# A nanobody against a phage glutaredoxin family protein

A methionine on the face of a helix is the landmark of this site, its flexible, greasy side chain lying among other nonpolar residues. It belongs to the target, a glutaredoxin family protein from an unclassified Caudoviricetes phage. All structures and binding outcomes here are computed, and none has been tested by experiment.

Target sequence: MITIYGKTNCPSCVTAKALLDSKSIGYEYKQLDKDYTVDDLMTVFMEHGVNPRAGLPLVVEDGNVLTLEELKTL

Starting nanobody: QVQLQESGGGLVQAGGSLRLSCAASGRTSGNFPMGWFRQAPGKEREFVAAVNSSGSSTYYADSVKGRFTISRDNAKNTVFLQMNSLKPEDTAVYYCAGLAVSSDYYYEGVEMYWGKGTQVTVSS

Co-folded model of the target and the binder:
């Protein structure tokens, strides 16, 4: 399961969605303060702090943070 | 953007105690999860402790449970790590981290923010 954690006015979120749509890969999109708060990401914080990844909107697959480059190669 | 600054590291004998502080500054939309990670020479960075945005929930790596206590003072945007019963294997650079939303107009979501790290050395 791929989840995009975005917020209002997020051009990179649009790019990530378009990439996954073009590959026919399913995903959930969650919007800050509508679908989640930062506290809902405590597990991601604790698990992915050991391998931090710079980049666009936070994209998570099965607990792993994905970069834009990784999205392009899926 | 968010800036995190650690302090309180140093050299201590085994069995001793240290208290680390991490002050958060910069533009955010509120409090956010914060925590501590550490990296010993030649090892991968590992999780130590975390606290949620309000301070109501705390989390610890098994290796530090019962010895380390994380807390926060949201009036000062500061998180603390009280480290007791220190062992030589606790020797590492300790990094403060946070999972926050920048208030910058061009910010692109939730990001991990990191401090520069503070050295903790526990001698036998």
């Amino acid at each position: 399961m791929i989840t995009i954690y975005g917020k209002t006015n997020c051009p990179s979120c649009v790019t990530a969605k378009a990439l996954l749509d073009s590959k026919s890969i399913g995903y959930e999109y969650k919007q800050l303060d509508k679908d989640y708060t930062v506290d809902d990401l405590m597990t991601v914080f604790m698990e992915h702090g050991v391998n931090p990844r710079a980049g666009l909107p936070l994209v998570v697959e099965d607990g792993n943070v994905l970069t834009l480059e990784e999205l392009k190669t899926l | 953007q968010v800036q995190l600054q650690e302090s309180g590291g140093g050299l201590v004998q085994a069995g001793g105690s240290l208290r680390l502080s991490c002050a958060a500054s910069g533009r955010t939309s509120g409090n956010f999860p914060m925590g501590w990670f550490r990296q010993a020479p030649g090892k991968e960075r590992e999780f130590v402790a975390a606290v949620n945005s309000s301070g109501s929930s705390t989390y610890y790596a098994d290796s530090v449970k019962g010895r380390f206590t994380i807390s926060r003072d949201n009036a000062k945007n500061t998180v603390f790590l009280q480290m007791n019963s220190l062992k030589p294997e606790d020797t590492a650079v300790y990094y403060c981290a946070g999972l926050a939303v920048s208030s910058d107009y061009y910010y692109e979501g939730v990001e991990m923010y990191w401090g520069k790290g503070t050295q903790v050395t526990v001698s036998s």

Numbering runs sequentially along each chain, without an antibody scheme. The landmark is the target's Met42, with Val38, Asp39, Leu41, Phe45 and Met46 on the same helix and a loop following it. Each step makes one change to the parent, the best design so far.

## Step 1: L99A

The prediction marks L99A as affinity-reducing. In the parent, Leu99 of the binder's CDR3 rests against the target's Leu41 and Phe45. With alanine, the complex has no reliable pose, plausibly because a methyl group cannot reach that hydrophobic pair.

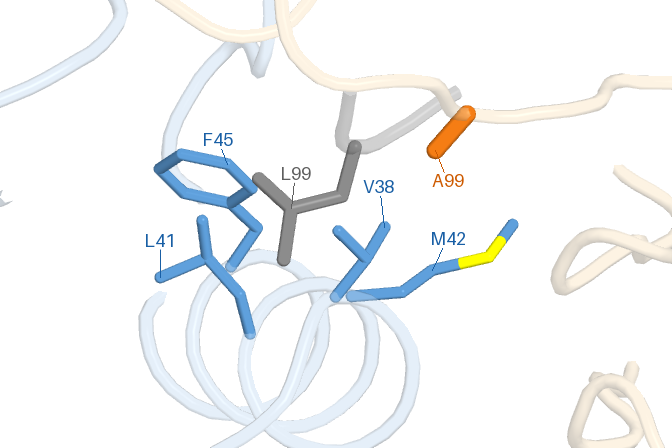
L99A beside the target's Val38, Leu41, Met42 and Phe45, with the old side chain gray, the new one orange and target residues blue. Here and below, any dashes link polar atoms that lie close in one sampled model; the text follows the consensus of the predictions, so the two can differ.

## Step 2: P33M

Predicted affinity after P33M is reduced. The binder's Pro33, in CDR1, sits against the target's Val38, Asp39 and Met42, whereas the methionine variant cannot be placed with confidence. Methionine is also nonpolar, so its length or the loss of proline's backbone constraint may be responsible.

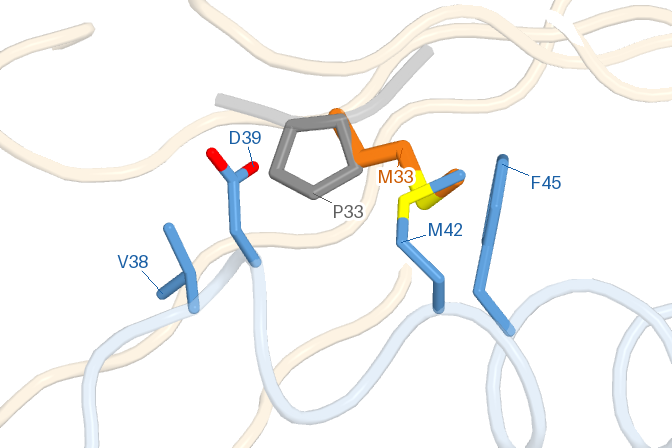
P33M laid onto the parent's pose, with the target's Val38, Asp39, Met42 and Phe45.

## Step 3: P33Y

After P33Y, computed affinity stands below the parent's. A large aromatic side chain replaces the small ring that meets the target's Val38, Asp39 and Met42, and again no dependable pose emerges. There may be little room so close to the helix.

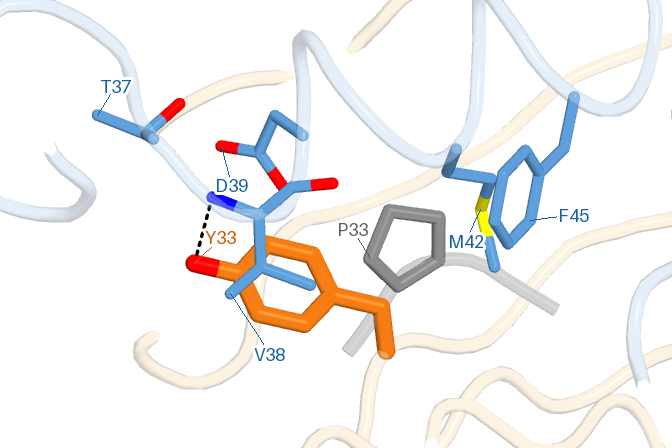
P33Y with the target's Thr37, Val38, Asp39, Met42 and Phe45.

## Step 4: G35W

According to the prediction, the G35W variant binds far better than the parent. The binder's Gly35, in CDR1, only grazes the target's Phe45, while tryptophan lies against Met42, Met46 and Pro52. Methionine and proline both pack well on aromatic faces, and the indole probably fills space that glycine leaves empty.

The pose shifts too. The binder's framework Phe37 picks up the target's Asn51 and Pro52, and the binder's Met112 leaves the target's Phe45, so the benefit may partly reflect this reseating. G35W is carried forward.

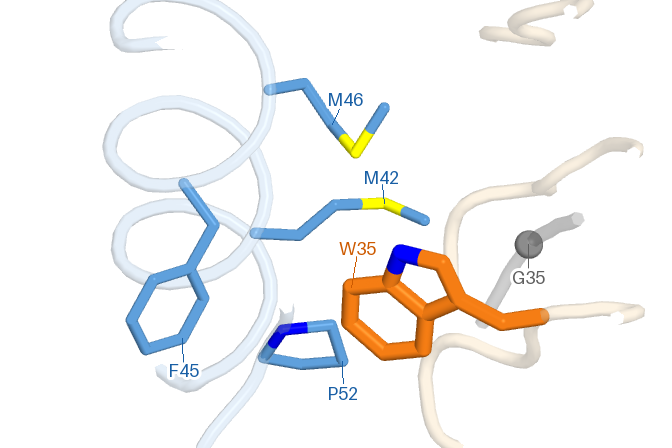
G35W with the target's Met42, Phe45, Met46 and Pro52.

## Step 5: V110L

Under V110L, the interface is expected to become stronger. In the shifted pose, Val110 of the binder's CDR3 contacts just the target's Leu56. Leucine keeps that contact and adds Val38 and Ala54, its extra reach apparently bridging helix and loop with nonpolar surface. Although the binder's Leu99 loses the target's Phe45, V110L joins G35W in the new parent.

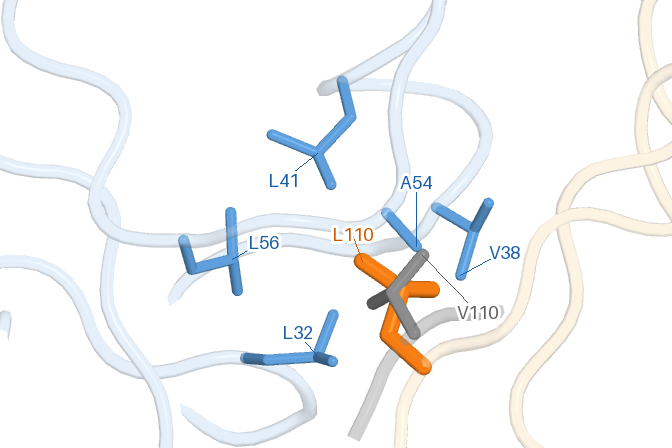
V110L with the target's Leu32, Val38, Leu41, Ala54 and Leu56.

## Step 6: P33R

Modelled engagement of the target wanes sharply with P33R. The binder's Pro33 now lies on the target's Val38 and Met42, and arginine leaves the complex without a convincing arrangement. A salt bridge to the target's nearby Asp39 is conceivable, but a long, charged side chain seems a poor substitute on this nonpolar spot.

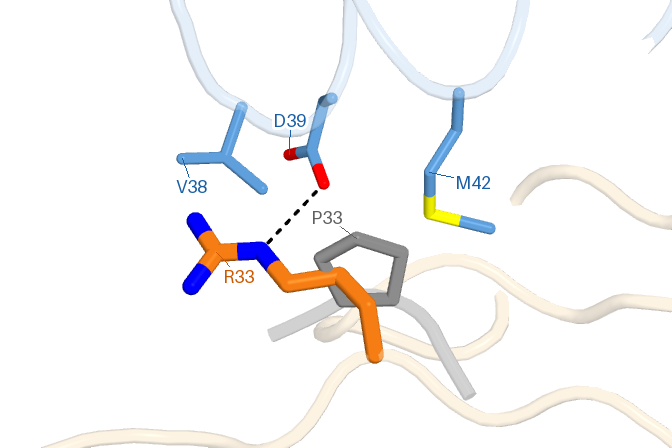
P33R with the target's Val38, Asp39 and Met42.

## Step 7: L110F

L110F is predicted to be strongly affinity-reducing. The binder's Leu110 contacts the target's Val38, Ala54 and Leu56; phenylalanine keeps the last two and trades Val38 for Phe45 and Gly55. The pose moves, and the binder's Leu99 loses the target's Ala54.

New contacts form elsewhere, including a backbone hydrogen bond between the binder's Tyr105 and the target's Lys7, but they do not compensate. The rigid ring may fit only by displacing the binder from a better seat.

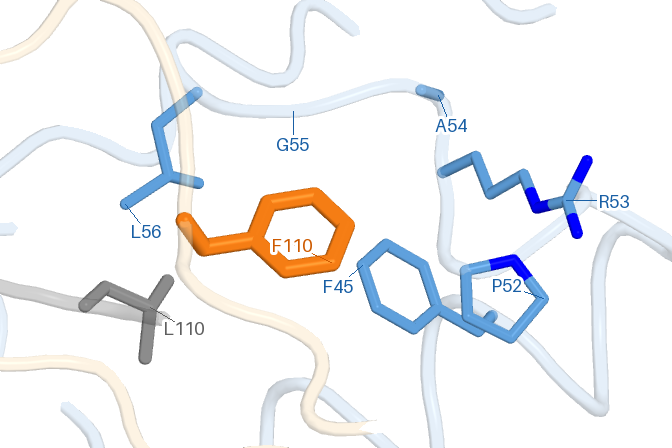
L110F, with the parent laid onto the new pose, beside the target's Phe45, Pro52, Arg53, Ala54, Gly55 and Leu56.

## Step 8: Y59E

Computed affinity after Y59E is greatly reduced. Tyr59, in the binder's CDR2, covers the target's Met42 and Met46. Glutamate gives no trustworthy pose, probably because it removes the aromatic surface and offers the methionines a charge they cannot satisfy.

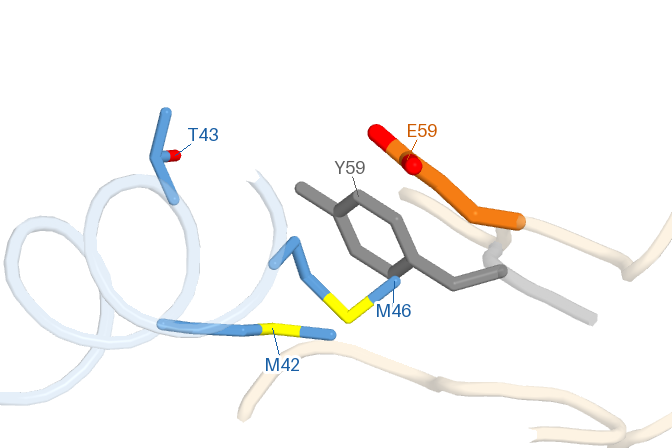
Y59E with the target's Met42, Thr43 and Met46.

## Step 9: L110R

With L110R, predicted affinity stands far below the parent's. Where the binder's leucine meets the target's Val38, Ala54 and Leu56, arginine holds no steady contact. The pose shifts, and the binder's Leu99 exchanges the target's Ala54 for Leu41 and Phe45. The charged group presumably prefers water, leaving the nonpolar patch without its partner.

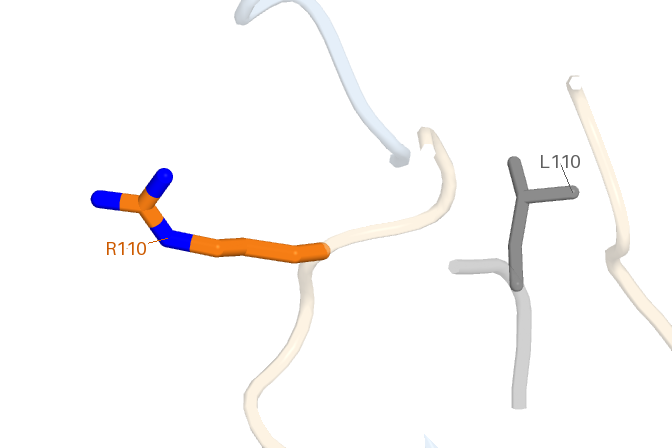
L110R, with the parent laid onto the new pose and no target residue near enough to draw.

## Step 10: P33I

The P33I variant is predicted to bind far worse than the parent. Isoleucine has suitable chemistry for the target's Val38 and Met42, which the binder's proline touches, yet the docking becomes uncertain. Hydrophobicity alone does not seem to be enough here.

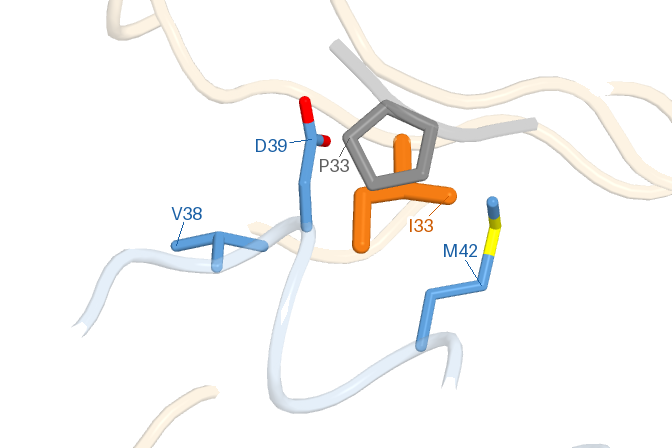
P33I with the target's Val38, Asp39 and Met42.

## Step 11: S54L

Under S54L, the modelled interface becomes neither appreciably stronger nor weaker. Serine and leucine at this position in the binder's CDR2 both just brush the target's Asp39. The added nonpolar surface seems to find nothing to bury against, and the parent keeps serine.

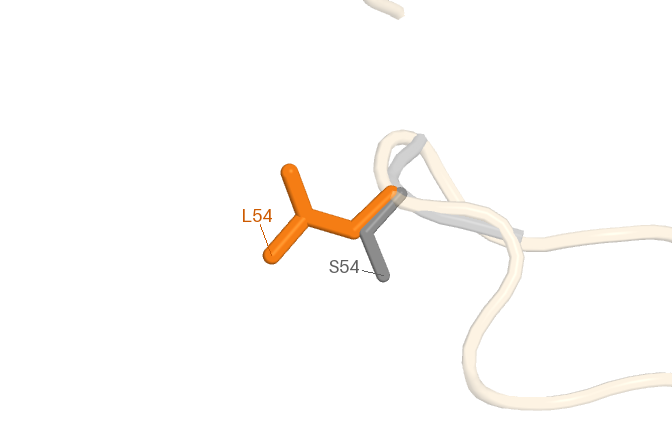
S54L, with no target residue near enough to draw.

## Step 12: P33L

Predicted engagement falls steeply with P33L. Like proline, the binder's leucine contacts the target's Val38 and Met42, but the pose shifts. The binder gains contacts through Ala50, Asn52 and Leu99, while its Trp35 loses the target's Met46, its Phe37 loses Pro52 and its Leu99 loses Val38. The larger side chain seems to keep its own partners at its neighbours' expense.

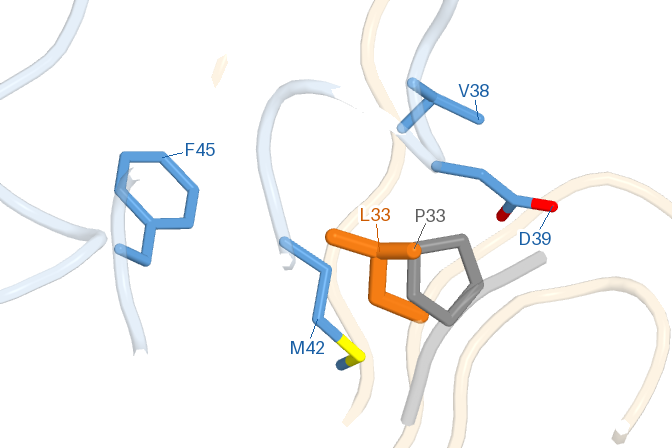
P33L with the target's Val38, Asp39, Met42 and Phe45.

## Step 13: Y59W

Y59W comes out as essentially affinity-neutral in the prediction. The binder's tryptophan covers the target's Met42 and Met46 just as tyrosine does. This suggests that the aromatic face matters more than the hydroxyl, and that a larger ring adds little. Tyrosine stays.

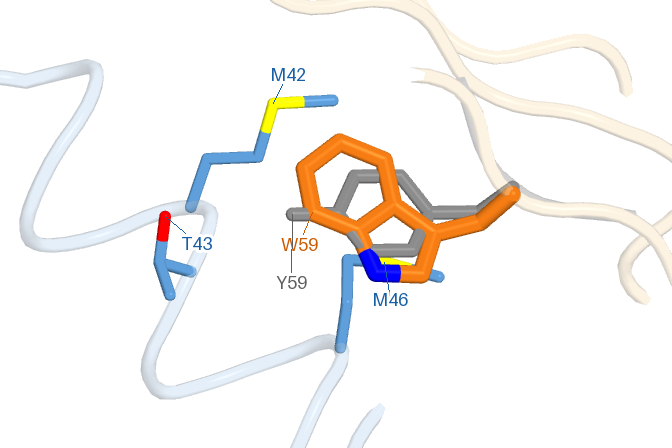
Y59W with the target's Met42, Thr43 and Met46.

## Step 14: V51A

Computed affinity after V51A is about unchanged. The binder's Val51, in CDR2, makes only glancing contact with the target's Met42, as does alanine. There appears to be little packing to lose, and the parent retains valine.

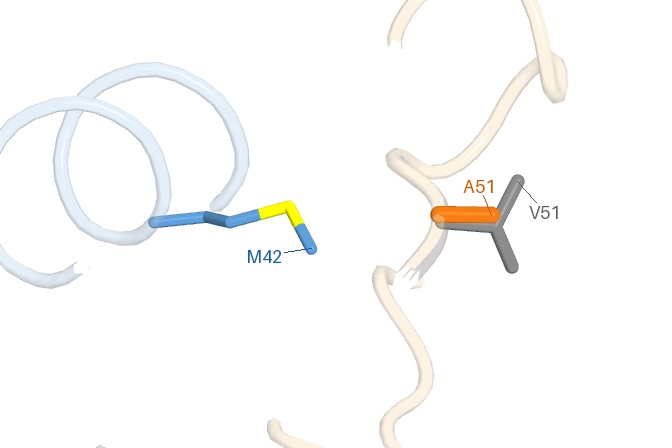
V51A with the target's Met42.

## Step 15: Y59D

After Y59D, modelled affinity stands far below the parent's. Short, charged aspartate gives up the tyrosine's contact with the target's Met42 and scarcely reaches Met46. Hydrogen bonds appear from the binder's Tyr106 to the target's Asn9, and from its Glu108 to Lys7 and Thr8, but apparently cannot make up for uncovering the methionines.

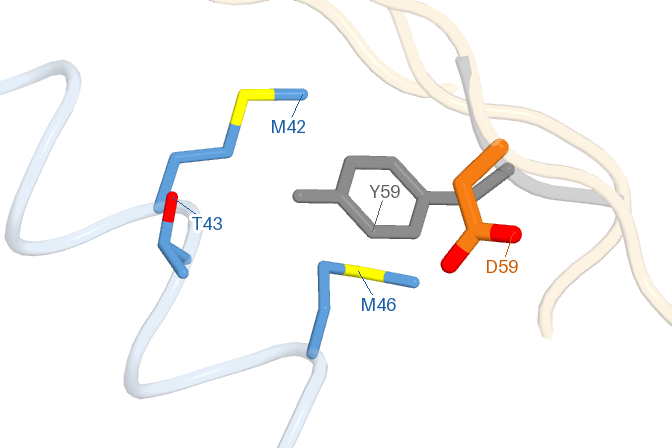
Y59D with the target's Met42, Thr43 and Met46.

## Step 16: M112R

According to the prediction, the M112R variant binds far worse than the parent. Met112, in the binder's CDR3, rests on the target's Pro52. Arginine keeps that contact and also meets the target's Arg53, so the added contact brings like charges together, a plausible source of the penalty.

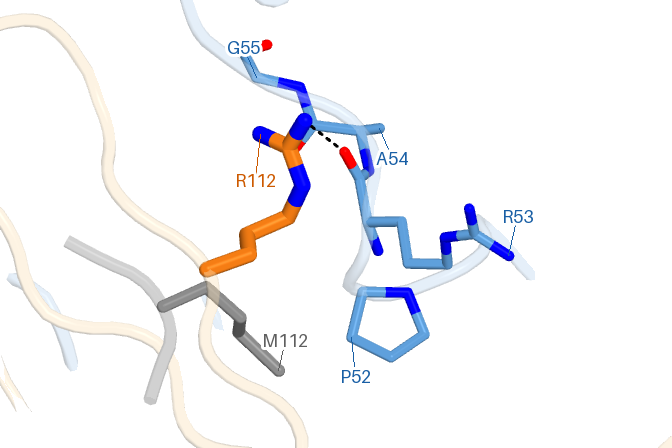
M112R with the target's Pro52, Arg53, Ala54 and Gly55.

## Step 17: Y59V

Under Y59V, the interface is expected to become much weaker. Valine loses the tyrosine's contact with the target's Met42 and hardly touches Met46. The binder's CDR3 contacts also change, with Leu99 and Leu110 both leaving the target's Ala54. Valine is uncharged, so inadequate coverage of the methionines looks costly in itself.

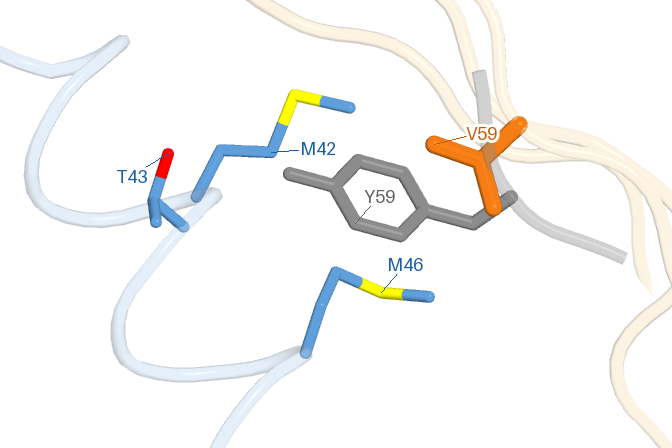
Y59V with the target's Met42, Thr43 and Met46.

## Step 18: M112L

Modelled engagement persists essentially unchanged with M112L. The binder's leucine rests on the target's Pro52 as methionine does, suggesting that a neutral side chain of similar bulk is sufficient. Methionine remains in the parent.

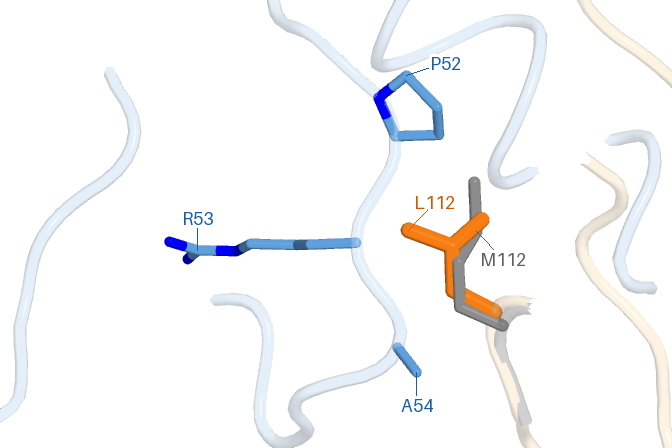
M112L with the target's Pro52, Arg53 and Ala54.

## Step 19: Y59L

Y59L is predicted to be affinity-reducing. The binder's leucine retains the tyrosine's contact with the target's Met46 but loses Met42. The penalty is milder than with valine or the acidic residues, consistent with covering one methionine where an aromatic ring covers both.

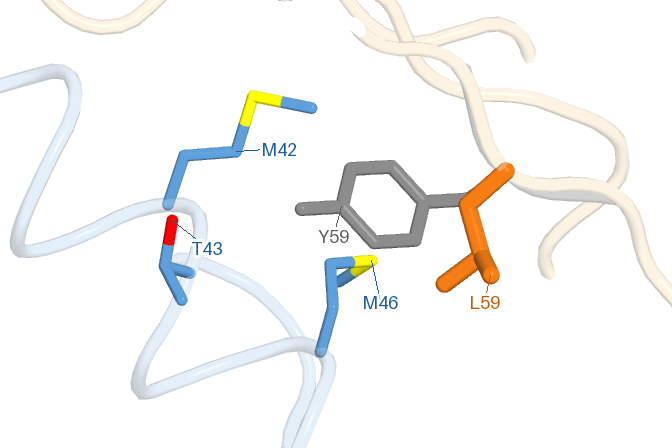
Y59L with the target's Met42, Thr43 and Met46.

## The resulting design

The best design is the one from step 5, carrying G35W and V110L. It is predicted to bind far better than the starting nanobody, with moderate confidence in the modelled interface.

Final sequence: QVQLQESGGGLVQAGGSLRLSCAASGRTSGNFPMWWFRQAPGKEREFVAAVNSSGSSTYYADSVKGRFTISRDNAKNTVFLQMNSLKPEDTAVYYCAGLAVSSDYYYEGLEMYWGKGTQVTVSS

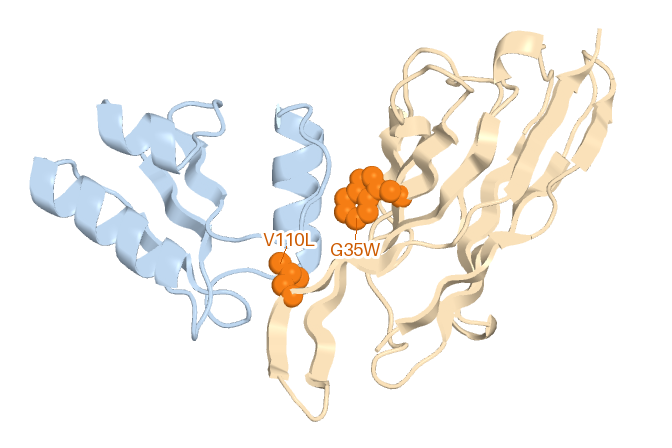
The whole final complex, with the target pale blue, the binder pale orange and the side chains that differ from the start as orange spheres.

## What this target wants

The predictions favor aromatic cover for the target's Met42 and Met46. Tryptophan at binder position 35 supplies it while also reaching the target's Pro52, and tyrosine or tryptophan serves at binder position 59, where aliphatic and acidic replacements fare worse. The binder's Phe37 and Phe47 extend this packing, and its Ser53 hydrogen-bonds to the target's Asp39, though none of these three is varied.

Against the target's Val38, Ala54 and Leu56, the predictions favor leucine at binder position 110 over valine, and strongly over phenylalanine or arginine. The binder's Leu99 shares this patch, and shortening it to alanine is unfavorable in the starting design. Binder position 112 takes methionine or leucine against the target's Pro52, but arginine is best kept away from the neighbouring Arg53.

Proline is preferred at binder position 33, beside the target's Val38 and Met42. Every replacement tried is larger and fares worse, so size and backbone constraint cannot be separated. Binder positions 51 and 54 are indifferent to the changes tried. Overall, the predictions favor close-fitting nonpolar side chains, and disfavor charge on these patches or bulk that costs neighbouring residues their packing.